The starting design was an antibody Fv against large ribosomal subunit protein uL18 of Protochlamydia amoebophila. All structures and outcomes described here were computed predictions, not laboratory measurements.

Target sequence: MINQANKTAKLRVKRAVRVRKHLRGTGLKPRLCVVKSNSHIQAQLIDDETGTTLGGTATFAKEYRNTEFCKKNKASARKLGEQIAEIAKSKNIKEVVFDRGPFKYHGILAELANAARAGGLQF

Starting design: VH: QVQLVQSGAEVKKPGASVKVSCKGSGYGKDDHNGHWVRQAPGQRLEWIGEINFIYGRKKYNQKFKGRVTLTVDISASTAYMELSSLRSEDTAVYYCARNRGPTSDGMEIWGQGTLVTVSS VL: DVVMTQSPLSLPVTPGEPASISCRSSQSLLDEDDYNDLNWYLQKPGQSPQLLIYGASKRASGVPDRFSGSGSGTDFTLKISRVEAEDVGVYYCMQDSHVPYTFGQGTKVEIK

A model of the two together, with the target as the first chain:
Amino acid sequence: MINQANKTAKLRVKRAVRVRKHLRGTGLKPRLCVVKSNSHIQAQLIDDETGTTLGGTATFAKEYRNTEFCKKNKASARKLGEQIAEIAKSKNIKEVVFDRGPFKYHGILAELANAARAGGLQF
Amino acid sequence: QVQLVQSGAEVKKPGASVKVSCKGSGYGKDDHNGHWVRQAPGQRLEWIGEINFIYGRKKYNQKFKGRVTLTVDISASTAYMELSSLRSEDTAVYYCARNRGPTSDGMEIWGQGTLVTVSS
Amino acid sequence: DVVMTQSPLSLPVTPGEPASISCRSSQSLLDEDDYNDLNWYLQKPGQSPQLLIYGASKRASGVPDRFSGSGSGTDFTLKISRVEAEDVGVYYCMQDSHVPYTFGQGTKVEIK
Repeated sequence: MINQANKTAKLRVKRAVRVRKHLRGTGLKPRLCVVKSNSHIQAQLIDDETGTTLGGTATFAKEYRNTEFCKKNKASARKLGEQIAEIAKSKNIKEVVFDRGPFKYHGILAELANAARAGGLQF
Repeated sequence: QVQLVQSGAEVKKPGASVKVSCKGSGYGKDDHNGHWVRQAPGQRLEWIGEINFIYGRKKYNQKFKGRVTLTVDISASTAYMELSSLRSEDTAVYYCARNRGPTSDGMEIWGQGTLVTVSS
Repeated sequence: DVVMTQSPLSLPVTPGEPASISCRSSQSLLDEDDYNDLNWYLQKPGQSPQLLIYGASKRASGVPDRFSGSGSGTDFTLKISRVEAEDVGVYYCMQDSHVPYTFGQGTKVEIK
């Protein structure tokens, strides 16, 4: 169920990640990269060894358009956290390296991370 | 448990420089920000600056701009604060501090402090 | 620079009694997530500071529930529901919303 917004989210996170050489994920323990923009949130599981995105989700994805989850808020953050945990489970990923970038750990970012942990991800 | 161990006390003359080290134990690459704070005798705590361990971004208290340099040696798990052109007013205990892990912020873990005495 | 003002500066207490410390900032500490960038630290005699409260009201790991924080924007309060002998020391509020990060003057809590 890949759509244009999911592809765009993957591209944006990949672009940001290319300048970060100290925080790395693998296929077995990928990097969970969370980015906040002015209007949106996105999250991706990244294998830095192969330079590939294993899966991702974002509030601008087509599946969330015209839903309560298309905005930068706590409800959307929880939904994205739940979804990224399900994506990780489908790929037998149990552990991640959490990458919050320059953002403080509270509010929307914390809601996403808490939901991902509640869904079984370890970090 | 993560611990921050600072270098020992220093006695310096005015005009000299001091470089205080802050070595972490159990360091991983998930630490995001290291802070430096000082406390002159009988005074409040004073924030000097921070350095991001992953991206190298630095923020300085402008009071110290031009005299303070924050660095990190990731391979040695050691952060450094260098303060130049020392004055007697720089006599203080210097602390390093950092966040506990990737899902926390702020100055959660503190070093033991390093007394820097500036006197002639 | 954001000025942090604490009251009182000295607080003698009787063990078992409540204590309350006020902190006021010269600028709002709310961010875009309605999070207050206000923290409380305790410096016990001869020790490094330790974090008690972050986000105005959240207890740090291992901090007893007798400590609570409240407030928003520019006015904040730290309460100790029942002071114990181990609670003596200097309490600082600190803002990390605006660079440079700044601390209050400190409130010395001691047993009378």

Binder residues carry H: (heavy chain) or L: (light chain), and target residues have no prefix. Numbering is sequential along each chain.

CDR-H3 lay against Phe98, Arg100 and Tyr105, reaching Arg117 and Phe123. To one side, CDR-H2 touched Arg20, Leu23 and the stretch from Asp99 to Pro102. Acidic light-chain residues paired with Lys36, Lys72 and Lys104, and CDR-L1 also contacted His106. Each variant was made from, and compared with, the best design so far, called the baseline.

## Variant 1

H:Y55F + H:D105Y + L:D37E + L:D96Y replaced a tyrosine hydrogen-bonded to Arg20 and Asp99, a heavy-chain aspartate paired with Arg100, and two light-chain aspartates paired with Lys104. It would seem that these mutations left predicted affinity far lower. No reliable pose emerged, possibly because several salt bridges were disturbed together.

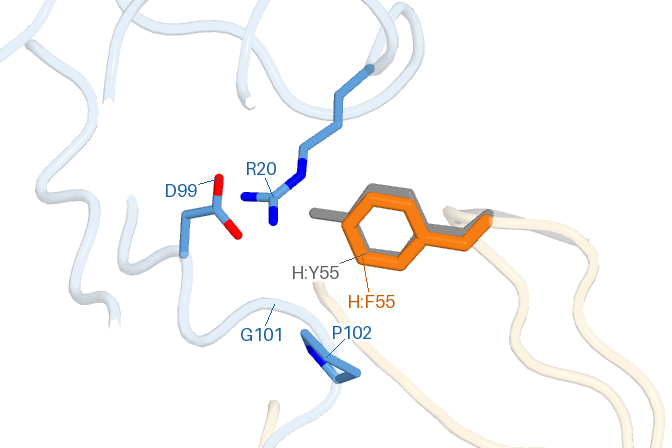
H:Y55F overlaid on the baseline pose, with the old side chain gray, the new one orange, and target residues including Arg20 and Asp99 blue. Here and below, any dashes link polar atoms that lie close in one sampled model; the text counts only contacts that most of the models share.

## Variant 2

H:D105Y alone replaced the aspartate that bridged to Arg100, rested against Lys104 and hydrogen-bonded to the Tyr105 backbone. Predicted consequence: greatly weakened binding. The antibody could not be placed with confidence, suggesting that a bulky, neutral ring could not substitute for a small acid in this basic loop.

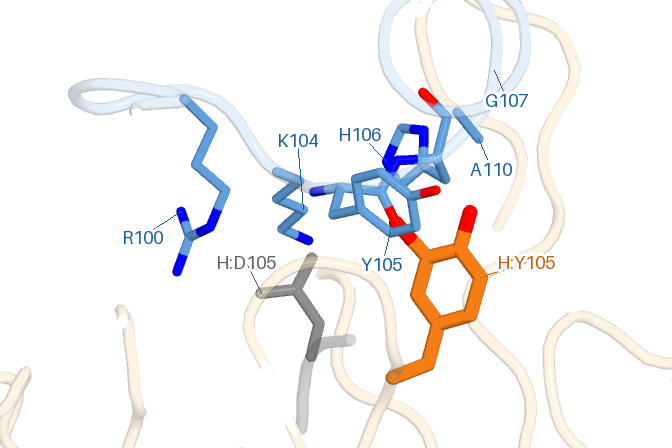
H:D105Y beside Arg100, Lys104 and Tyr105.

## Variant 3

H:I54Y + H:D105W + L:D31T + L:Y35S changed a Leu23 contact, the partner of Arg100 and two His106 contacts. The set was strongly unfavorable for modelled binding and gave no dependable pose. Another aromatic at H:105 may have been enough, though its effect was not isolated.

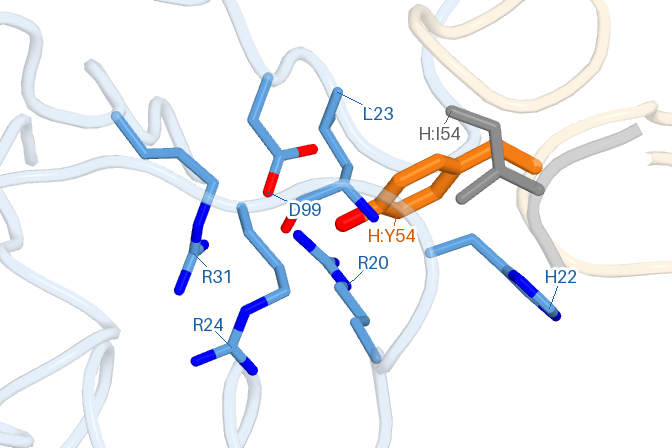
H:I54Y overlaid on the baseline pose near His22, Leu23 and Arg24.

## Variant 4

H:Y55M + H:D105S + L:D33F + L:D96I removed the tyrosine bonded to Arg20 and Asp99, plus acids facing Arg100, Lys36 and Lys104. Computed affinity appeared to fall sharply. The binding mode became uncertain, plausibly because neutral side chains could not complement those positive charges.

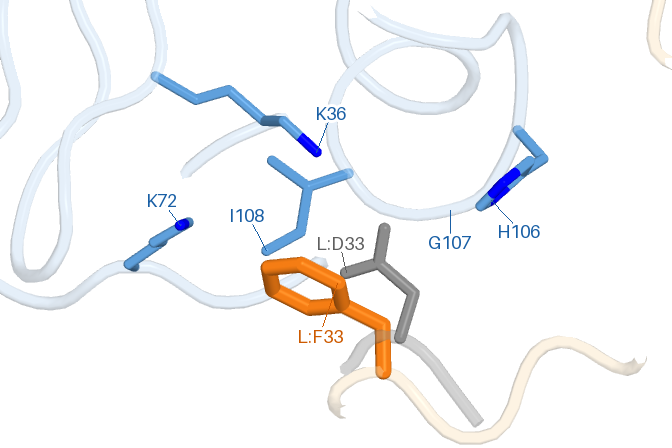
L:D33F overlaid on the baseline pose near Lys36, His106 and Gly107.

## Variant 5

H:S104V altered a CDR-H3 serine whose backbone hydrogen-bonded to Arg100. The predicted consequence was much weaker binding, without a trustworthy pose. That contact alone did not explain the result, since valine retains the backbone groups. Its branched side chain may have crowded or reshaped the loop.

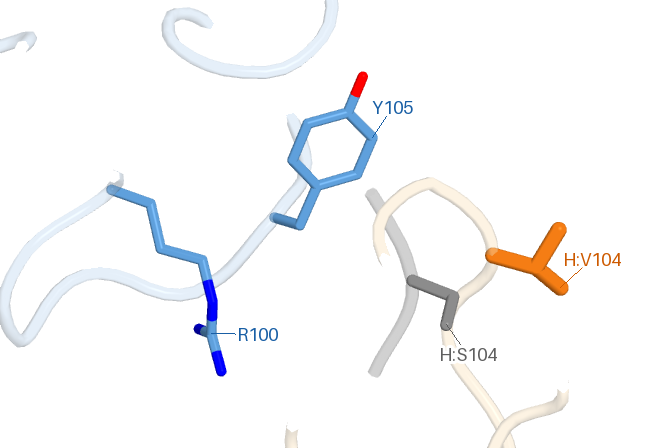
H:S104V beside Arg100 and Tyr105.

## Variant 6

H:P102M + H:S104G + L:D33K + L:D96Y replaced two residues with backbone bonds to Arg100, the proline also touching Phe98, and acids paired with Lys36 and Lys104. This was highly unfavorable for predicted binding, and no clear placement resulted. A more flexible CDR-H3 and a lysine facing Lys36 could both have contributed.

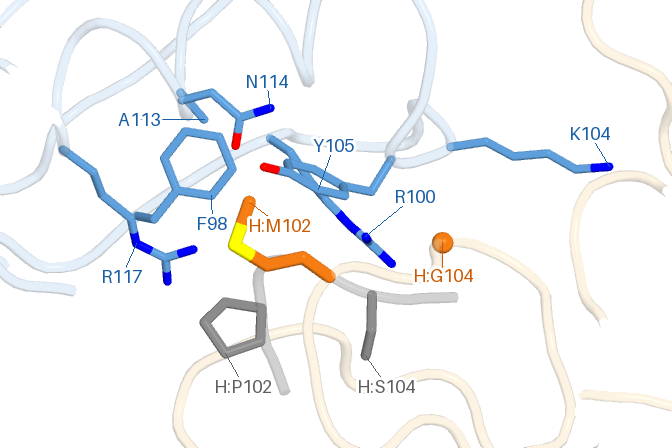
H:P102M + H:S104G overlaid on the baseline pose near Phe98, Arg100 and Tyr105.

## Variant 7

H:K29S + H:I54P + L:D33E + L:D37L changed a lysine grazing His22 and Leu23, an isoleucine against Leu23, and aspartates bridging to Lys36 and Lys104. It would seem that the combination left predicted affinity higher, and it became the baseline.

H:Ser29 made no lasting contact, while H:Pro54 lay against His22 and Leu23. L:Glu33 kept the Lys36 bridge and gained packing and a backbone hydrogen bond at Ile108, perhaps through its extra reach. L:Leu37 traded a salt bridge for packing against Lys104. Elsewhere, H:Asp31 came near the like-charged Asp99. No single mutation could be credited.

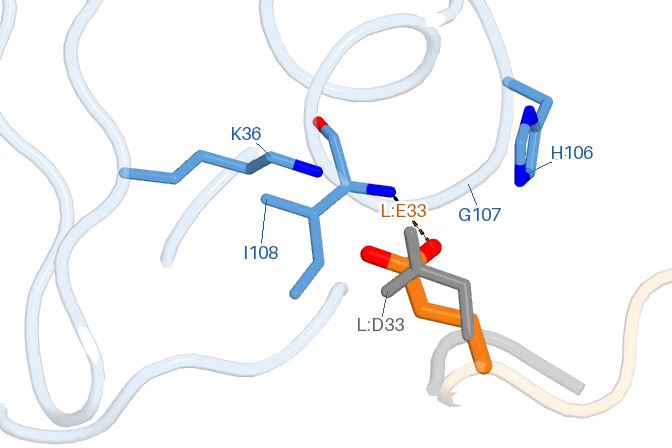
L:D33E with Lys36, His106, Gly107 and Ile108.

## Variant 8

H:D31G + H:P54M + H:T103S + H:D105S replaced the acid near Asp99, the proline on His22 and Leu23, a threonine nestled among Phe98, Tyr105, Arg117 and Phe123, and the partner of Arg100. Computed consequence: severely weakened binding.

H:Gly31 skimmed Arg100, and H:Met54 touched Leu23. Both serines preserved hydrogen bonds, but H:Ser103 packed only against Tyr105 and H:Ser105 formed no salt bridge. The lost packing and charge probably mattered more than a bridge gained between L:Glu32 and Lys72.

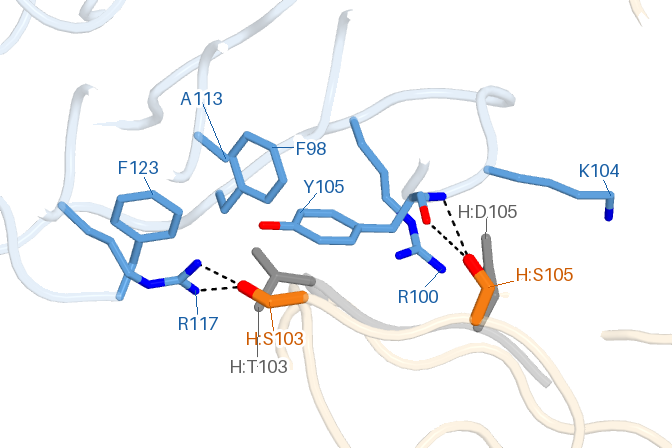
H:T103S + H:D105S among Phe98, Arg100, Tyr105, Arg117 and Phe123.

## Variant 9

H:N33D + H:P54Q + H:R57L + L:D31Y altered, respectively, a faint Arg100 contact, packing against His22 and Leu23, packing against Pro102, and a hydrogen bond to His106. The combination was very unfavorable for modelled binding. Without a reliable pose, the contacts could not identify the cause.

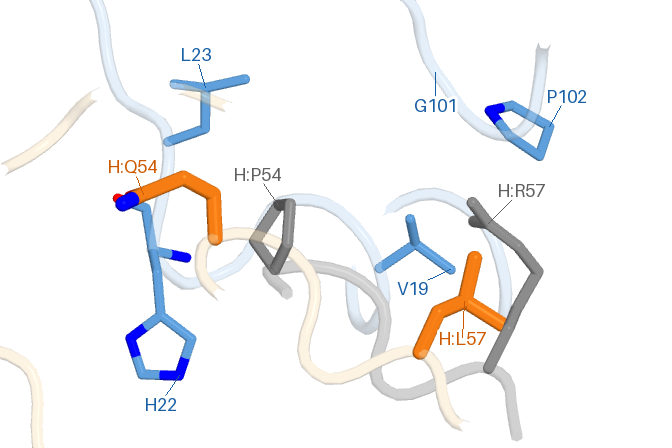
H:P54Q + H:R57L near His22, Leu23 and Pro102.

## Variant 10

H:D105Q exchanged the acid paired with Arg100 for a longer, neutral amide. This appeared to leave predicted affinity far lower. Glutamine still bonded to the Tyr105 backbone and packed against Tyr105 and His106, but the salt bridge vanished, as did the backbone bonds from H:Pro102 and H:Ser104 to Arg100. The aspartate probably held that arginine in position for the rest of the loop.

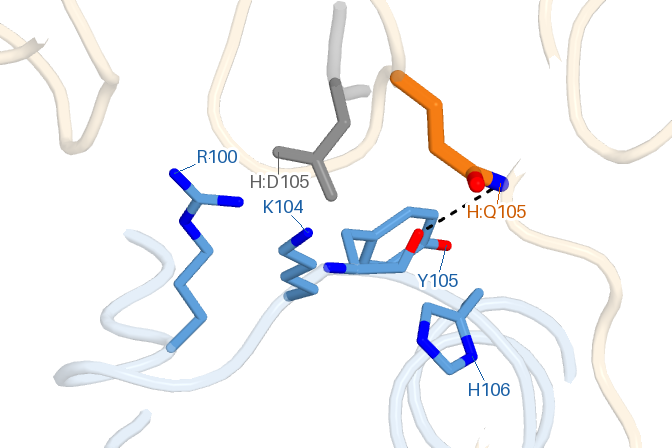
H:D105Q with Arg100, Lys104, Tyr105 and His106.

## Variant 11

H:F53V shrank a CDR-H2 residue that only brushed His22. The predicted consequence was strengthened binding, and the mutation joined the baseline. Valine made no persistent target contact, although L:Glu32 regained its Lys72 bridge. The local contacts offered no explanation, so the benefit may have been indirect.

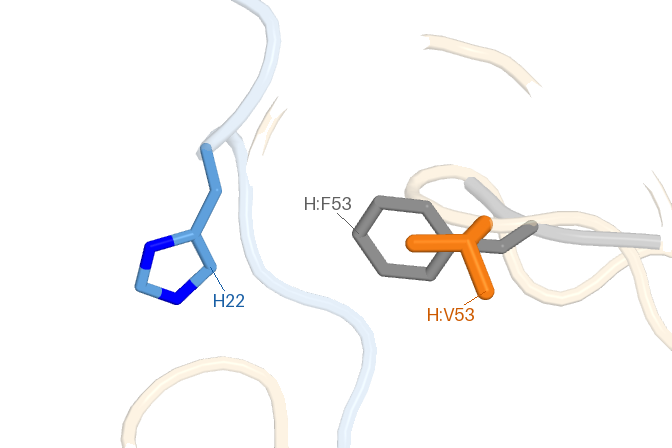
H:F53V near His22.

## Variant 12

H:G28T + H:D31N + H:Y55F + L:E32D changed a glycine without steady contacts, the acid near Asp99, a tyrosine by then only grazing Arg31 and Asp99, and the partner of Lys72. The set was favorable for predicted binding and was carried forward.

H:Asn31 hydrogen-bonded to the Phe98 backbone, and H:Phe55 settled against Arg24, Arg31, Val97, Phe98 and Asp99. H:Thr28 stayed uninvolved, and L:Asp32 kept the Lys72 bridge. H:Arg57 left Gly101 and Pro102 to pair with Asp99, albeit near the positive Arg31, while L:Asp96 lost its backbone bond to Lys104. Relieved repulsion at Asp99 and fuller ring packing were plausible reasons, though neither was isolated.

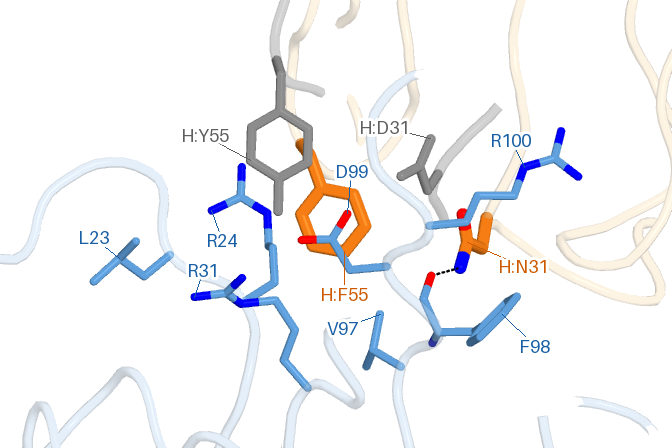
H:Y55F + H:D31N near Arg24, Arg31, Val97, Phe98 and Asp99.

## Variant 13

H:T103N + H:D105E + L:D96S + L:Y101A replaced the threonine among the target's aromatics, the partner of Arg100, and two residues holding Lys104 by a salt bridge and a hydrogen bond. It would seem that computed affinity ended far lower, with no convincing pose. Keeping a negative charge at H:105 was not sufficient here, but glutamate was never tested alone.

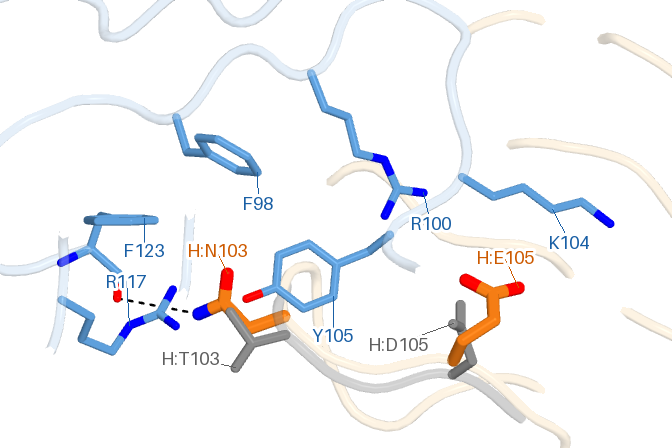
H:T103N + H:D105E among Phe98, Arg100, Tyr105 and Arg117.

## Variant 14

H:P102D replaced the proline that lay against Phe98 and Phe123 and bonded through its backbone to Arg100. Predicted consequence: weakened binding. Aspartate kept the backbone bond and bridged to Arg117, but the aromatic packing disappeared and H:Thr103 lost its hold on Arg117 and Phe123. The new salt bridge apparently did not repay the contacts it displaced.

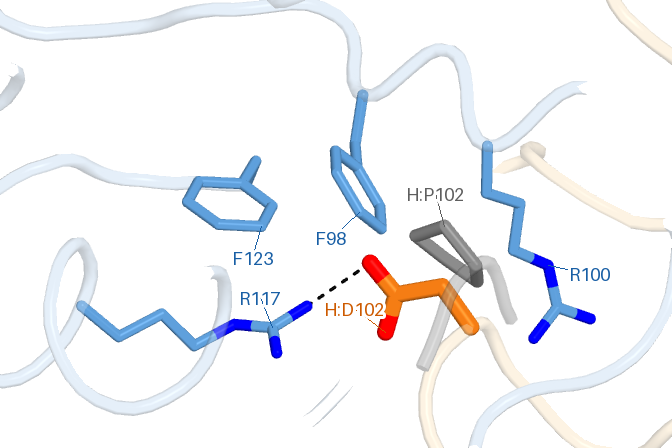
H:P102D with Phe98, Arg100, Arg117 and Phe123.

## Variant 15

H:P54E + H:F55Y + H:D105N + L:Y35R changed two residues packed against Arg24 and Val97, the partner of Arg100, and a tyrosine on His106. This was strongly unfavorable for modelled binding and left the pose unresolved. Losing the H:105 charge was a likely contributor, so the restored tyrosine could not be judged separately.

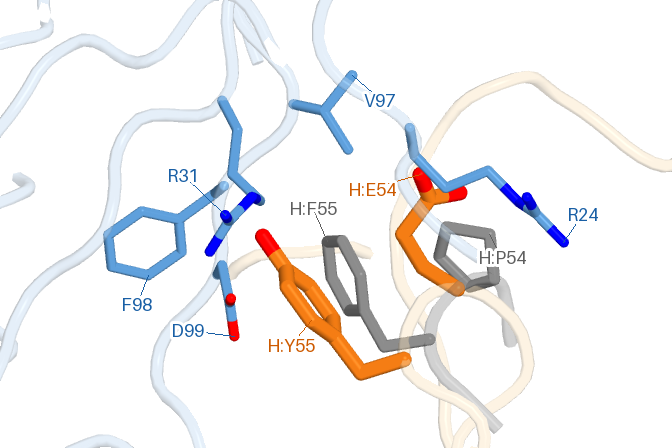
H:F55Y + H:P54E overlaid on the baseline pose near Arg24, Arg31 and Val97.

## What the predictions favored

Variant 12 was the best overall, predicted to bind far better than the start. It carried H:G28T + H:K29S + H:D31N + H:F53V + H:I54P + H:Y55F + L:E32D + L:D33E + L:D37L.

Final design: VH: QVQLVQSGAEVKKPGASVKVSCKGSGYTSDNHNGHWVRQAPGQRLEWIGEINVPFGRKKYNQKFKGRVTLTVDISASTAYMELSSLRSEDTAVYYCARNRGPTSDGMEIWGQGTLVTVSS VL: DVVMTQSPLSLPVTPGEPASISCRSSQSLLDDEDYNLLNWYLQKPGQSPQLLIYGASKRASGVPDRFSGSGSGTDFTLKISRVEAEDVGVYYCMQDSHVPYTFGQGTKVEIK

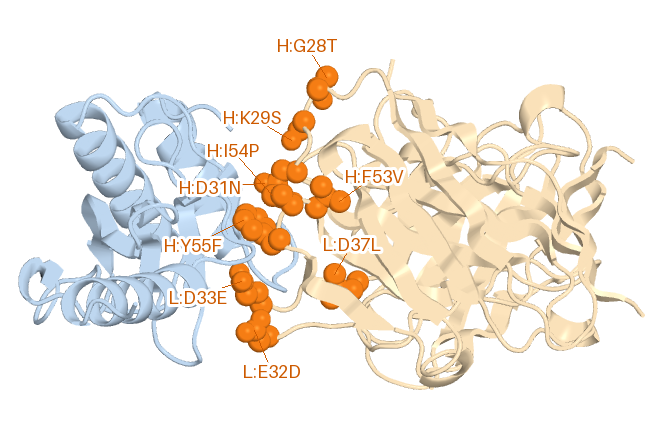
The final complex, with the target pale blue, the binder pale orange, and side chains that differ from the start as orange spheres.

The predictions favored an unchanged CDR-H3 core: proline at H:102 and threonine at H:103 against the target's aromatics, a small serine at H:104, and aspartate at H:105 for Arg100.

Around that core, where the evidence came mostly from combined mutations, they favored acids at L:32, L:33 and L:96 for Lys72, Lys36 and Lys104. L:Leu37 and L:Tyr101 also met Lys104, while L:Asp31 and L:Tyr35 held His106. Along the Val97 to Asp99 strand, they preferred nonpolar rings at H:54 and H:55 and a neutral amide at H:31, with a smaller side chain at H:53.

The changes to avoid were neutralizing H:105, placing a branched residue at H:104, trading the packing at H:102 for a charge and, less certainly, stripping acids from L:33 and L:96.